Biochemist: The target is a PTS EIIB type-4 domain-containing protein from Bacillota.

Target sequence: MITLYRIDDRVIHGQTMIQLFPNYPCDGIIIVDDNIAQNSQLLTIYKQVVPDTVKLLCFSVEKAARKLPEAAASNKKYIIIFKNILTIQALFAAGYSIKETISVGTASKKADAKDVIKGFALNQEEVAAYNDLDDQGYKFSIVPMGGPKKSSTWSEIRNKM

Starting binder sequence: MKKSKKEKTKEEKKKEKIEQLKKSLEDFADYFKYLIIIGASPKKILKVLLLFIRYMISILNQN

Predicted starting complex, target first:
Amino acid sequence: MITLYRIDDRVIHGQTMIQLFPNYPCDGIIIVDDNIAQNSQLLTIYKQVVPDTVKLLCFSVEKAARKLPEAAASNKKYIIIFKNILTIQALFAAGYSIKETISVGTASKKADAKDVIKGFALNQEEVAAYNDLDDQGYKFSIVPMGGPKKSSTWSEIRNKM
Amino acid sequence: MKKSKKEKTKEEKKKEKIEQLKKSLEDFADYFKYLIIIGASPKKILKVLLLFIRYMISILNQN
């Protein structure tokens, strides 16, 4: 069973762990990221930071397309974390889909990125990916760290741009 | 899905390594703060510290 899909560019960080776990108890966390999947030392650190009761897994996008259906069918509770919208777009191109509203948290400033709303910075490629997925009917609930406490949908943000 | 890879100069590789180390230090500070807040044992905190040091050394040893 997948109880949460989340985009967070910091992936595993202390503030999310304090704020996230009380509302979404889980048996496991699955990170989907091609680069993190190749970094065994970073994954070992993540495994020590998450609670001992939580299994930490990381899949490449290609492997996630095969493994996430198994996680969804399991009787165990999983949280799925993506680093950015481009990862989700790639996963959907590989044949996966999400019916649930996707939770969106941190999008930190990076080269060529601009605040779309306070505390939520995207570059043009990411804006295009959000627009494309919004056009397809995917739903996002965006509560940026350091920004508004009330959630925004991408459709609402898009209409004010 | 970025496919292009540009051959990098020695200066560009050094700059990337420094940025990677800086980000790793920021993450480490965050994890220590979290572990203290949740009351993690001194043994757990030391284990995370040692794993982080090994990770930093591995970044320094990248070609």
């Amino acid at each position: 069973m997948i109880t949460l899909y989340r985009i967070d560019d910091r992936v595993i960080h202390g503030q999310t762990m304090i704020q996230l776990f009380p509302n979404y108890p889980c048996d496991g966390i699955i990170i989907v990221d091609d680069n993190i999947a190749q970094n065994s030392q970073l994954l070992t650190i993540y495994k020590q930071v998450v609670p001992d009761t939580v299994k930490l897994l990381c899949f490449s996008v290609e492997k996630a397309a095969r493994k996430l259906p198994e996680a969804a069918a399991s009787n165990k509770k999983y949280i799925i974390i993506f680093k950015n919208i481009l990862t989700i777009q790639a996963l959907f191109a590989a044949g996966y889909s999400i019916k649930e509203t996707i939770s969106v948290g941190t999008a930190s400033k990076k080269a060529d990125a601009k605040d779309v709303i306070k505390g939520f910075a995207l570059n043009q490629e990411e804006v295009a990916a959000y627009n494309d997925l919004d056009d397809q009917g995917y739903k996002f609930s965006i509560v940026p760290m350091g920004g508004p406490k009330k959630s925004s949908t991408w459709s609402e943000i898009r209409n004010k741009m | 899905m970025k496919k292009s890879k540009k051959e990098k100069t020695k200066e560009e590789k050094k700059k990337e390594k420094i940025e990677q180390l800086k980000k790793s230090l920021e993450d480490f500070a965050d994890y220590f703060k979290y572990l203290i807040i949740i009351g993690a044992s001194p043994k757990k905190i030391l284990k995370v510290l040692l794993l982080f040091i090994r990770y930093m050394i591995s970044i320094l040893n990248q070609n």

Structural biologist: The structures, and whether each change helps or hurts binding, are computed predictions that no measurement has confirmed.

Biochemist: How does the binder fare with Y31F, Y34F and R54T?

Structural biologist: That variant is computed to be unfavorable. On the binder's first helix, F31 keeps the packing against target I12, I45, Y46 and V49 but, lacking a hydroxyl, loses the hydrogen bond to the I12 backbone. F34 lets go of target V49, and position 54 stays marginal. Some packing appears elsewhere, while binder K44 loses its salt bridge to target D52. The starting sequence remains the working design.

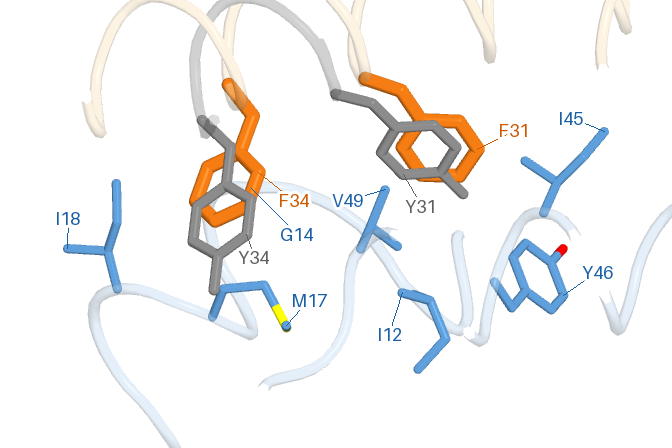
Binder Y31F and Y34F beside target I12, G14, M17, I18, I45, Y46 and V49, with old side chains gray, new ones orange and target residues blue. Here and below, any dashes link polar atoms that lie close in one sampled model; the description keeps to bonds found in a majority of the models.

Biochemist: What about D30K, K47Y and S58A?

Structural biologist: They are far inferior by the score, and no reliable binding arrangement emerges. In the working design, binder D30 meets target H13 and the G14 backbone, K47 rests against target Q48, and S58 hydrogen-bonds to target Q41. Reversing the charge at 30, near target R10, is a plausible problem, though any of the three could contribute.

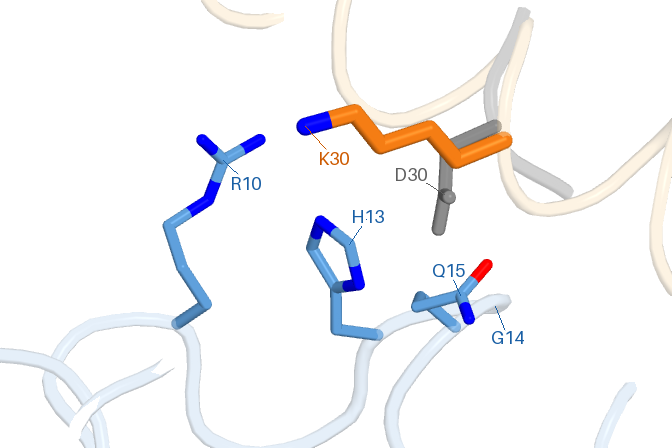
Binder D30K with target R10, H13, G14 and Q15.

Biochemist: And S4P, Y31L and I37K?

Structural biologist: This combination is computed to be favorable and becomes the working design. Binder L31 gives up tyrosine's hydrogen bond and packs against target I12, H13 and V49, a largely nonpolar patch that plausibly suits leucine. K37 only grazes target I18, where isoleucine packs, and P4 sits in a loop without lasting target contact. Binder F28 and L51 gain target I45, but they also do so in the first variant, so the contacts don't fully explain the improvement.

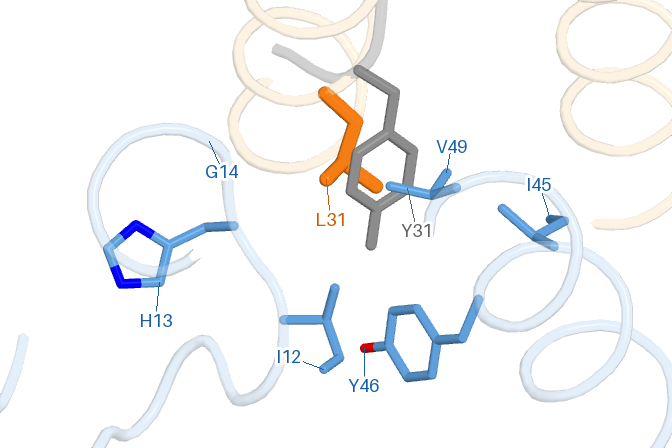
Binder Y31L among target I12, H13, G14, I45, Y46 and V49.

Biochemist: Where do Q20T, R54N and S58D leave things?

Structural biologist: By the score, inferior to the working design. Binder position 20 makes no lasting target contact either way, and 54 still just brushes target Q41. On the second helix, D58 keeps serine's hydrogen bond to Q41 and adds packing. Those contacts offer no reason for the decline.

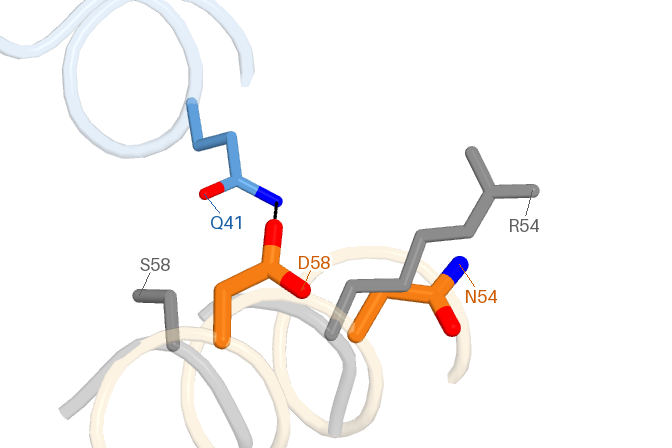
Binder S58D and R54N near target Q41.

Biochemist: Take E19S, E26M and K37R.

Structural biologist: The result is computed to be about neutral, so the working design stays. Binder R37 packs against target I18 more than lysine does. S19 loses a faint contact with target K109, and M26 skims target R10 just as glutamate does. These look like peripheral positions with some freedom.

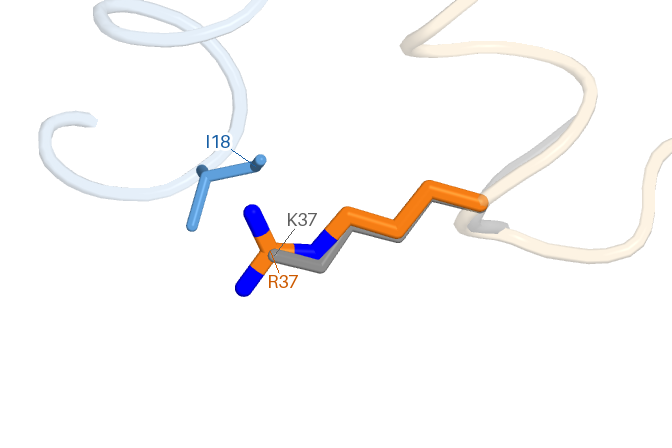
Binder K37R next to target I18.

Biochemist: What happens with E19F, D27N and F28Y?

Structural biologist: The variant is computed to be unfavorable. Neutral N27 cannot keep the salt bridge from binder D27 to target R10. Y28 loses phenylalanine's packing on target L42 and I45, perhaps because a hydroxyl fits poorly against those hydrocarbon side chains. New contacts from binder F19 to target K110 and binder D30 to target H13 apparently don't compensate.

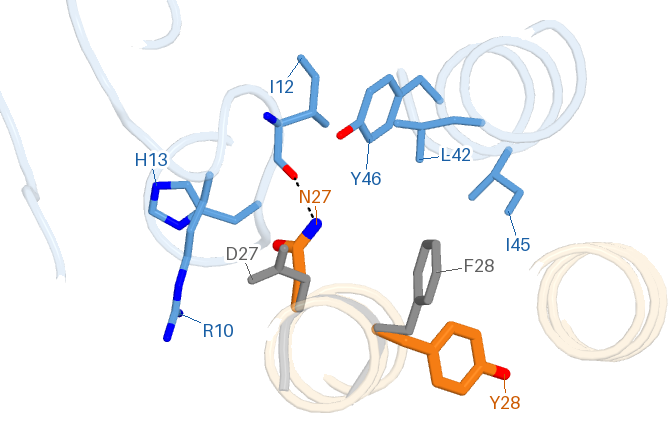
Binder D27N and F28Y with target R10, I12, H13, L42, I45 and Y46.

Biochemist: How about K23G, L35Y and L51M?

Structural biologist: Those come out far inferior by the score. Binder M51 keeps target T44 and I45 and adds Q48, while Y35 grazes target Q48 and V49. But the first helix loses packing: binder L31 leaves target I12 and H13, and Y34 leaves V49. The bulkier residue at 35 may displace that helix, or the flexible glycine at 23 may destabilize it.

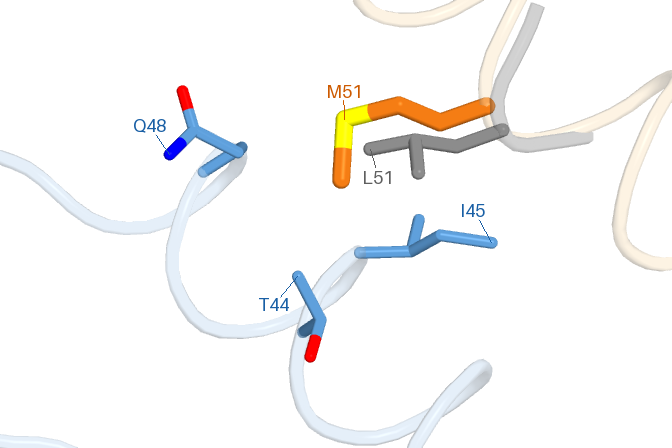
Binder L51M against target T44, I45 and Q48.

Biochemist: Suppose the mutations are K37Y, R54N and S58T.

Structural biologist: That is roughly level by the score, and none is carried forward. Binder Y37 packs on target I18, T58 retains the hydrogen bond to target Q41 while adding packing, and N54 stays at the fringe of Q41. Threonine preserves serine's hydroxyl, which may be why it is accommodated.

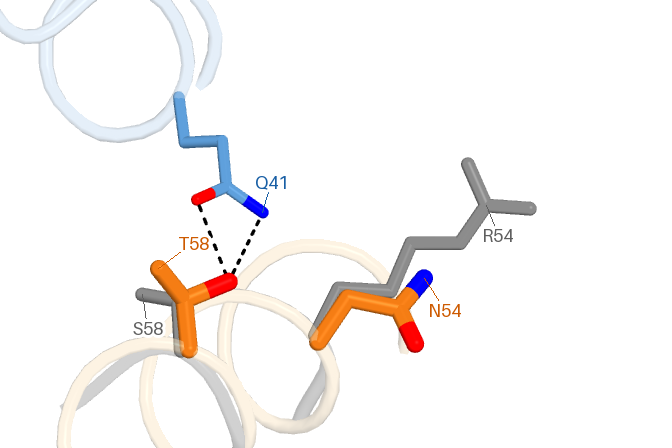
Binder S58T and R54N beside target Q41.

Biochemist: What do K23A, D30E and L31V do?

Structural biologist: Together they are computed to be strongly unfavorable. In the working design, binder D30 forms a salt bridge with target R10; the longer E30 loses it and only brushes target G14 and Q15. V31 holds target V49 but seems too short to reach I12 and H13. A23 drops a slight contact with target D9. Keeping the charge or the nonpolar character evidently needn't keep the fit.

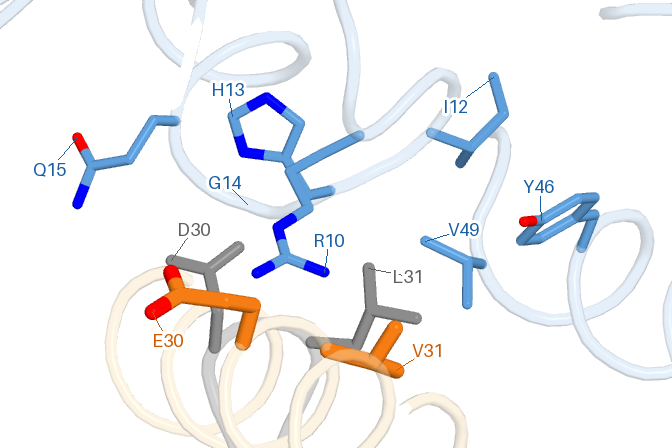
Binder L31V and D30E with target R10, I12, H13, G14, Q15 and V49.

Biochemist: And K44A, K47Y and F52Y, on the second helix?

Structural biologist: The score puts that variant as far inferior. Binder K44 hydrogen-bonds to both the side chain and backbone of target Q48, and alanine can do neither. Y47 still packs on Q48, and Y52 remains barely within reach of target I45. Losing the lysine's hydrogen bonds is the likeliest cause, though it isn't isolated.

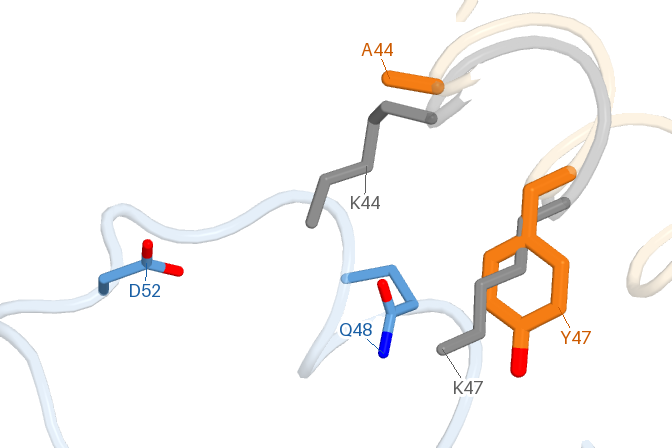
Binder K44A and K47Y near target Q48 and D52.

Biochemist: What comes of E19K, L35M and F52E?

Structural biologist: A strongly unfavorable computed outcome. Neither binder K19 nor M35 keeps a lasting target contact, and E52 grazes target I45 as phenylalanine does. Binder F28 loses I45, while Y55 gains packing on target Q41. A negative charge beside the nonpolar interface might disturb it, but the contacts explain little of so large a drop.

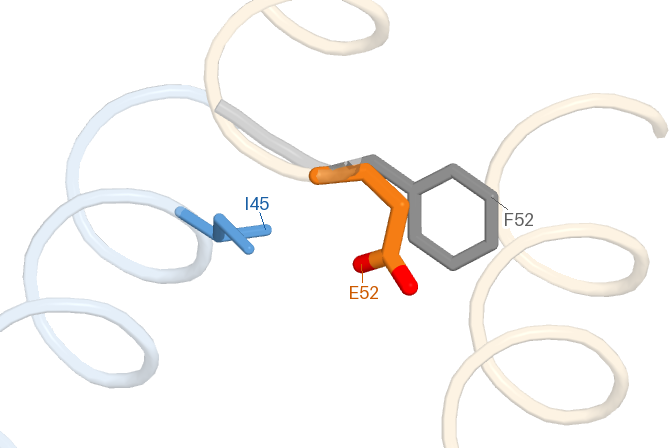
Binder F52E beside target I45.

Biochemist: Consider Y34M, K44F and Y55F.

Structural biologist: They are far inferior by the score, with no dependable placement on the target. Three contact points change at once: binder Y34 covers target G14, M17, I18 and V49, K44 hydrogen-bonds to target Q48, and Y55 lies on target L42 and I45. Phenylalanine cannot supply the lysine's bonds, and methionine lacks tyrosine's broad face, but their separate costs are unknown.

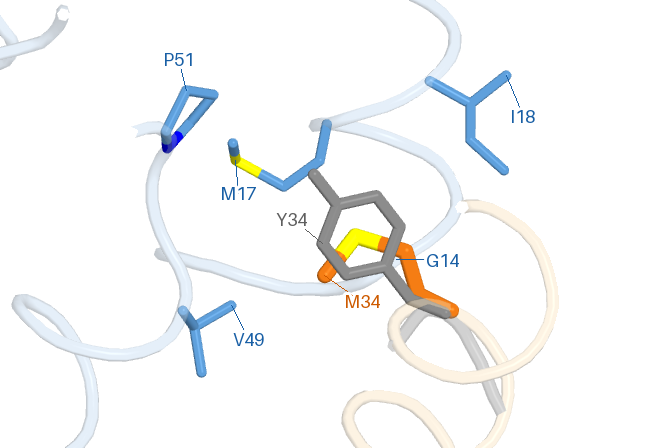
Binder Y34M, laid onto the working design's pose, with target G14, M17, I18, V49 and P51.

Biochemist: How do D27E, F28L and Y34T turn out?

Structural biologist: They are computed to be highly unfavorable. Binder E27 trades the salt bridge with target R10 for a hydrogen bond to target Y46, and L28 loses target L42 and I45. T34 meets target H13 and hydrogen-bonds to the G14 backbone but abandons M17, I18 and V49. Binder L31 also loses its packing. New hydrogen bonds seem a poor exchange for a salt bridge and so much nonpolar contact.

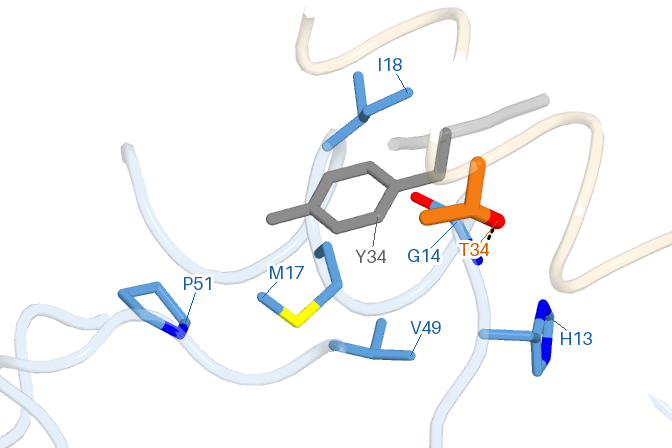
Binder Y34T with target H13, G14, M17, I18, V49 and P51.

Biochemist: What of F28R, F52N and Y55V?

Structural biologist: By the score this variant is greatly inferior, and its position on the target is uncertain. In the working design, binder F28 and Y55 converge on target L42 and I45 from different helices, with F52 at the edge. Swapping all three rings for charged, polar or smaller side chains probably dismantles that hydrophobic cluster.

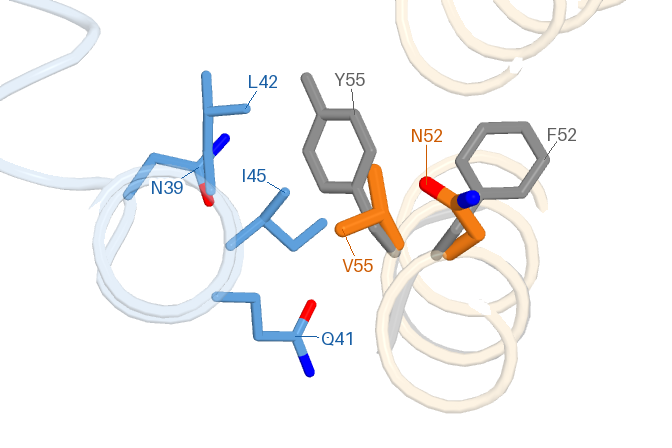
Binder Y55V and F52N with target N39, Q41, L42 and I45.

Biochemist: And the set E19D, L51T and Y55F?

Structural biologist: It is computed to be very unfavorable. Binder T51 still touches target T44 and I45, F55 shifts from target I45 toward Q41 while keeping L42, and D19 makes no lasting contact. Despite new packing elsewhere, binder F28 loses I45, K47 loses target Q48, and S58 loses its hydrogen bond to Q41. The second helix may sit less well with a small polar residue at 51 or no hydroxyl at 55.

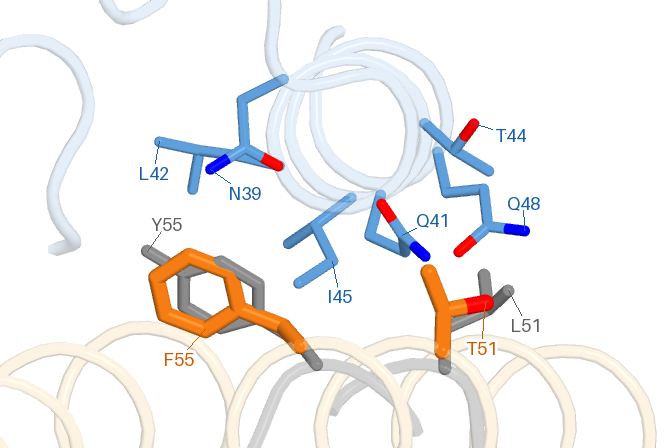
Binder L51T and Y55F beside target N39, Q41, L42, T44, I45 and Q48.

Biochemist: What is the verdict on L31M, Y34F and S58G?

Structural biologist: Inferior by the score. Binder M31 keeps target V49 and reaches Y46 but loses I12 and H13. F34 preserves all the tyrosine's packing partners, while G58 has no side chain to hydrogen-bond with target Q41. The losses at 31 and 58 are the visible suspects, although the missing hydroxyl at 34 may also matter.

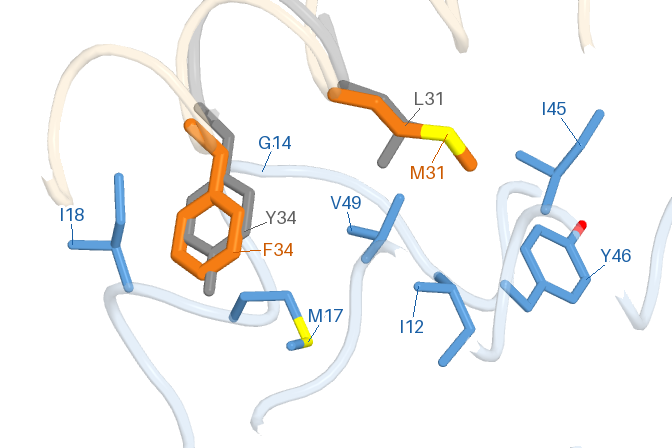
Binder Y34F and L31M among target I12, G14, M17, I18, Y46 and V49.

Biochemist: How does the binder fare with L46K, F52S and S58D?

Structural biologist: That variant is computed to be favorable, and it becomes the working design. Binder D58 keeps the hydrogen bond to target Q41, S52 still only grazes target I45, and position 46 has no lasting target contact. Elsewhere, binder K44 regains its salt bridge with target D52, V48 packs on target V49, and D30 exchanges its salt bridge with target R10 for packing on H13. The benefit may be indirect, and since S58D also occurs in an inferior variant, it can't simply take the credit.

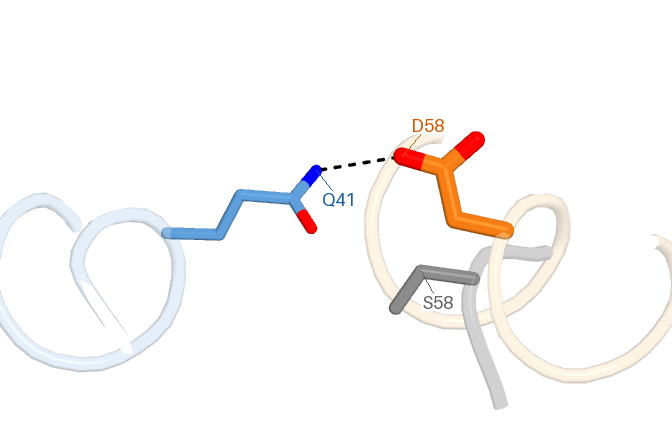
Binder S58D next to target Q41.

Biochemist: What about Y34L, K37V and K44N?

Structural biologist: Against the new working design, they are far inferior by the score. Binder L34 keeps target G14, M17 and I18 but loses V49, and V37 packs on I18 as lysine does. Shorter and uncharged, N44 forfeits both hydrogen bonds to target Q48 and the salt bridge with target D52, plausibly the heaviest loss.

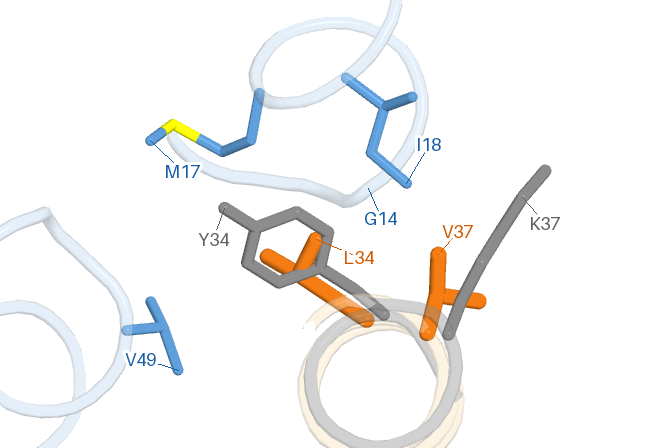
Binder Y34L and K37V with target G14, M17, I18 and V49.

Biochemist: And D27A, L31S and K44G?

Structural biologist: The change is computed to be strongly unfavorable, leaving no trustworthy bound arrangement. It removes the binder's acid facing target R10, its leucine against target I12, H13, Y46 and V49, and its lysine spanning target Q48 and D52. Such small replacements probably can't sustain any of those interactions.

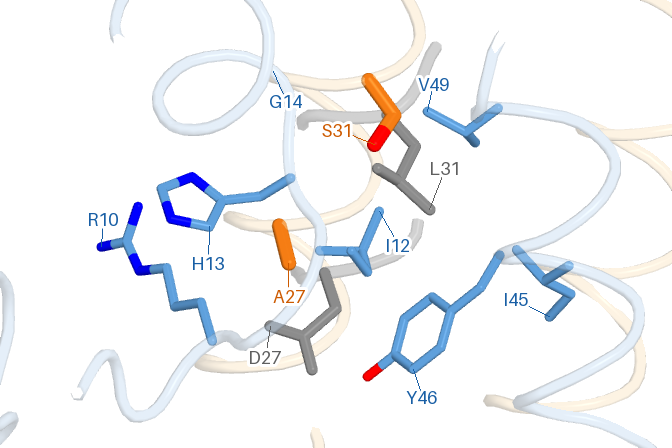
Binder L31S and D27A with target R10, I12, H13, G14, I45, Y46 and V49.

Biochemist: Which design is best overall?

Structural biologist: The one carrying S4P, Y31L, I37K, L46K, F52S and S58D. It is far superior to the start by the score, and its interface is predicted with confidence.

Final binder sequence: MKKPKKEKTKEEKKKEKIEQLKKSLEDFADLFKYLIKIGASPKKIKKVLLLSIRYMIDILNQN

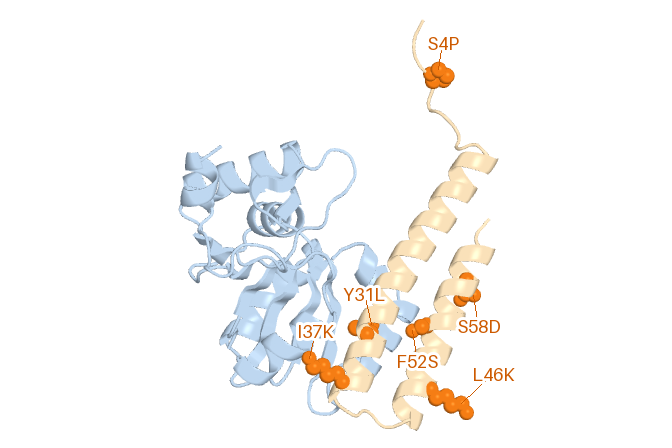
The whole final complex, with the target pale blue, the binder pale orange and the side chains that differ from the start as orange spheres.

Biochemist: So what does this target want from a binder?

Structural biologist: The predictions favor two helices laying nonpolar side chains over the target's hydrophobic patch. Binder F28 and Y55 cover target L42 and I45, with Y55 also hydrogen-bonding to target N39. Binder L51 meets target T44 and I45, L31 fits among target I12, H13, Y46 and V49, and Y34 spans target G14, M17, I18 and V49.

Around that center, they favor polar groups of the right reach: aspartate at binder 27 for target R10, aspartate at 30 for target H13 and the G14 backbone, lysine at 44 for target Q48 and D52, and a small hydrogen-bonding residue at 58 for target Q41. Binder 37 accepts varied side chains, and 52 need not be aromatic.

Because the mutations come in groups, individual roles remain inferences. Still, the predictions argue against shrinking or charging the central nonpolar residues, replacing either interface tyrosine, lengthening or neutralizing the aspartates at 27 and 30, and giving up the lysine at 44.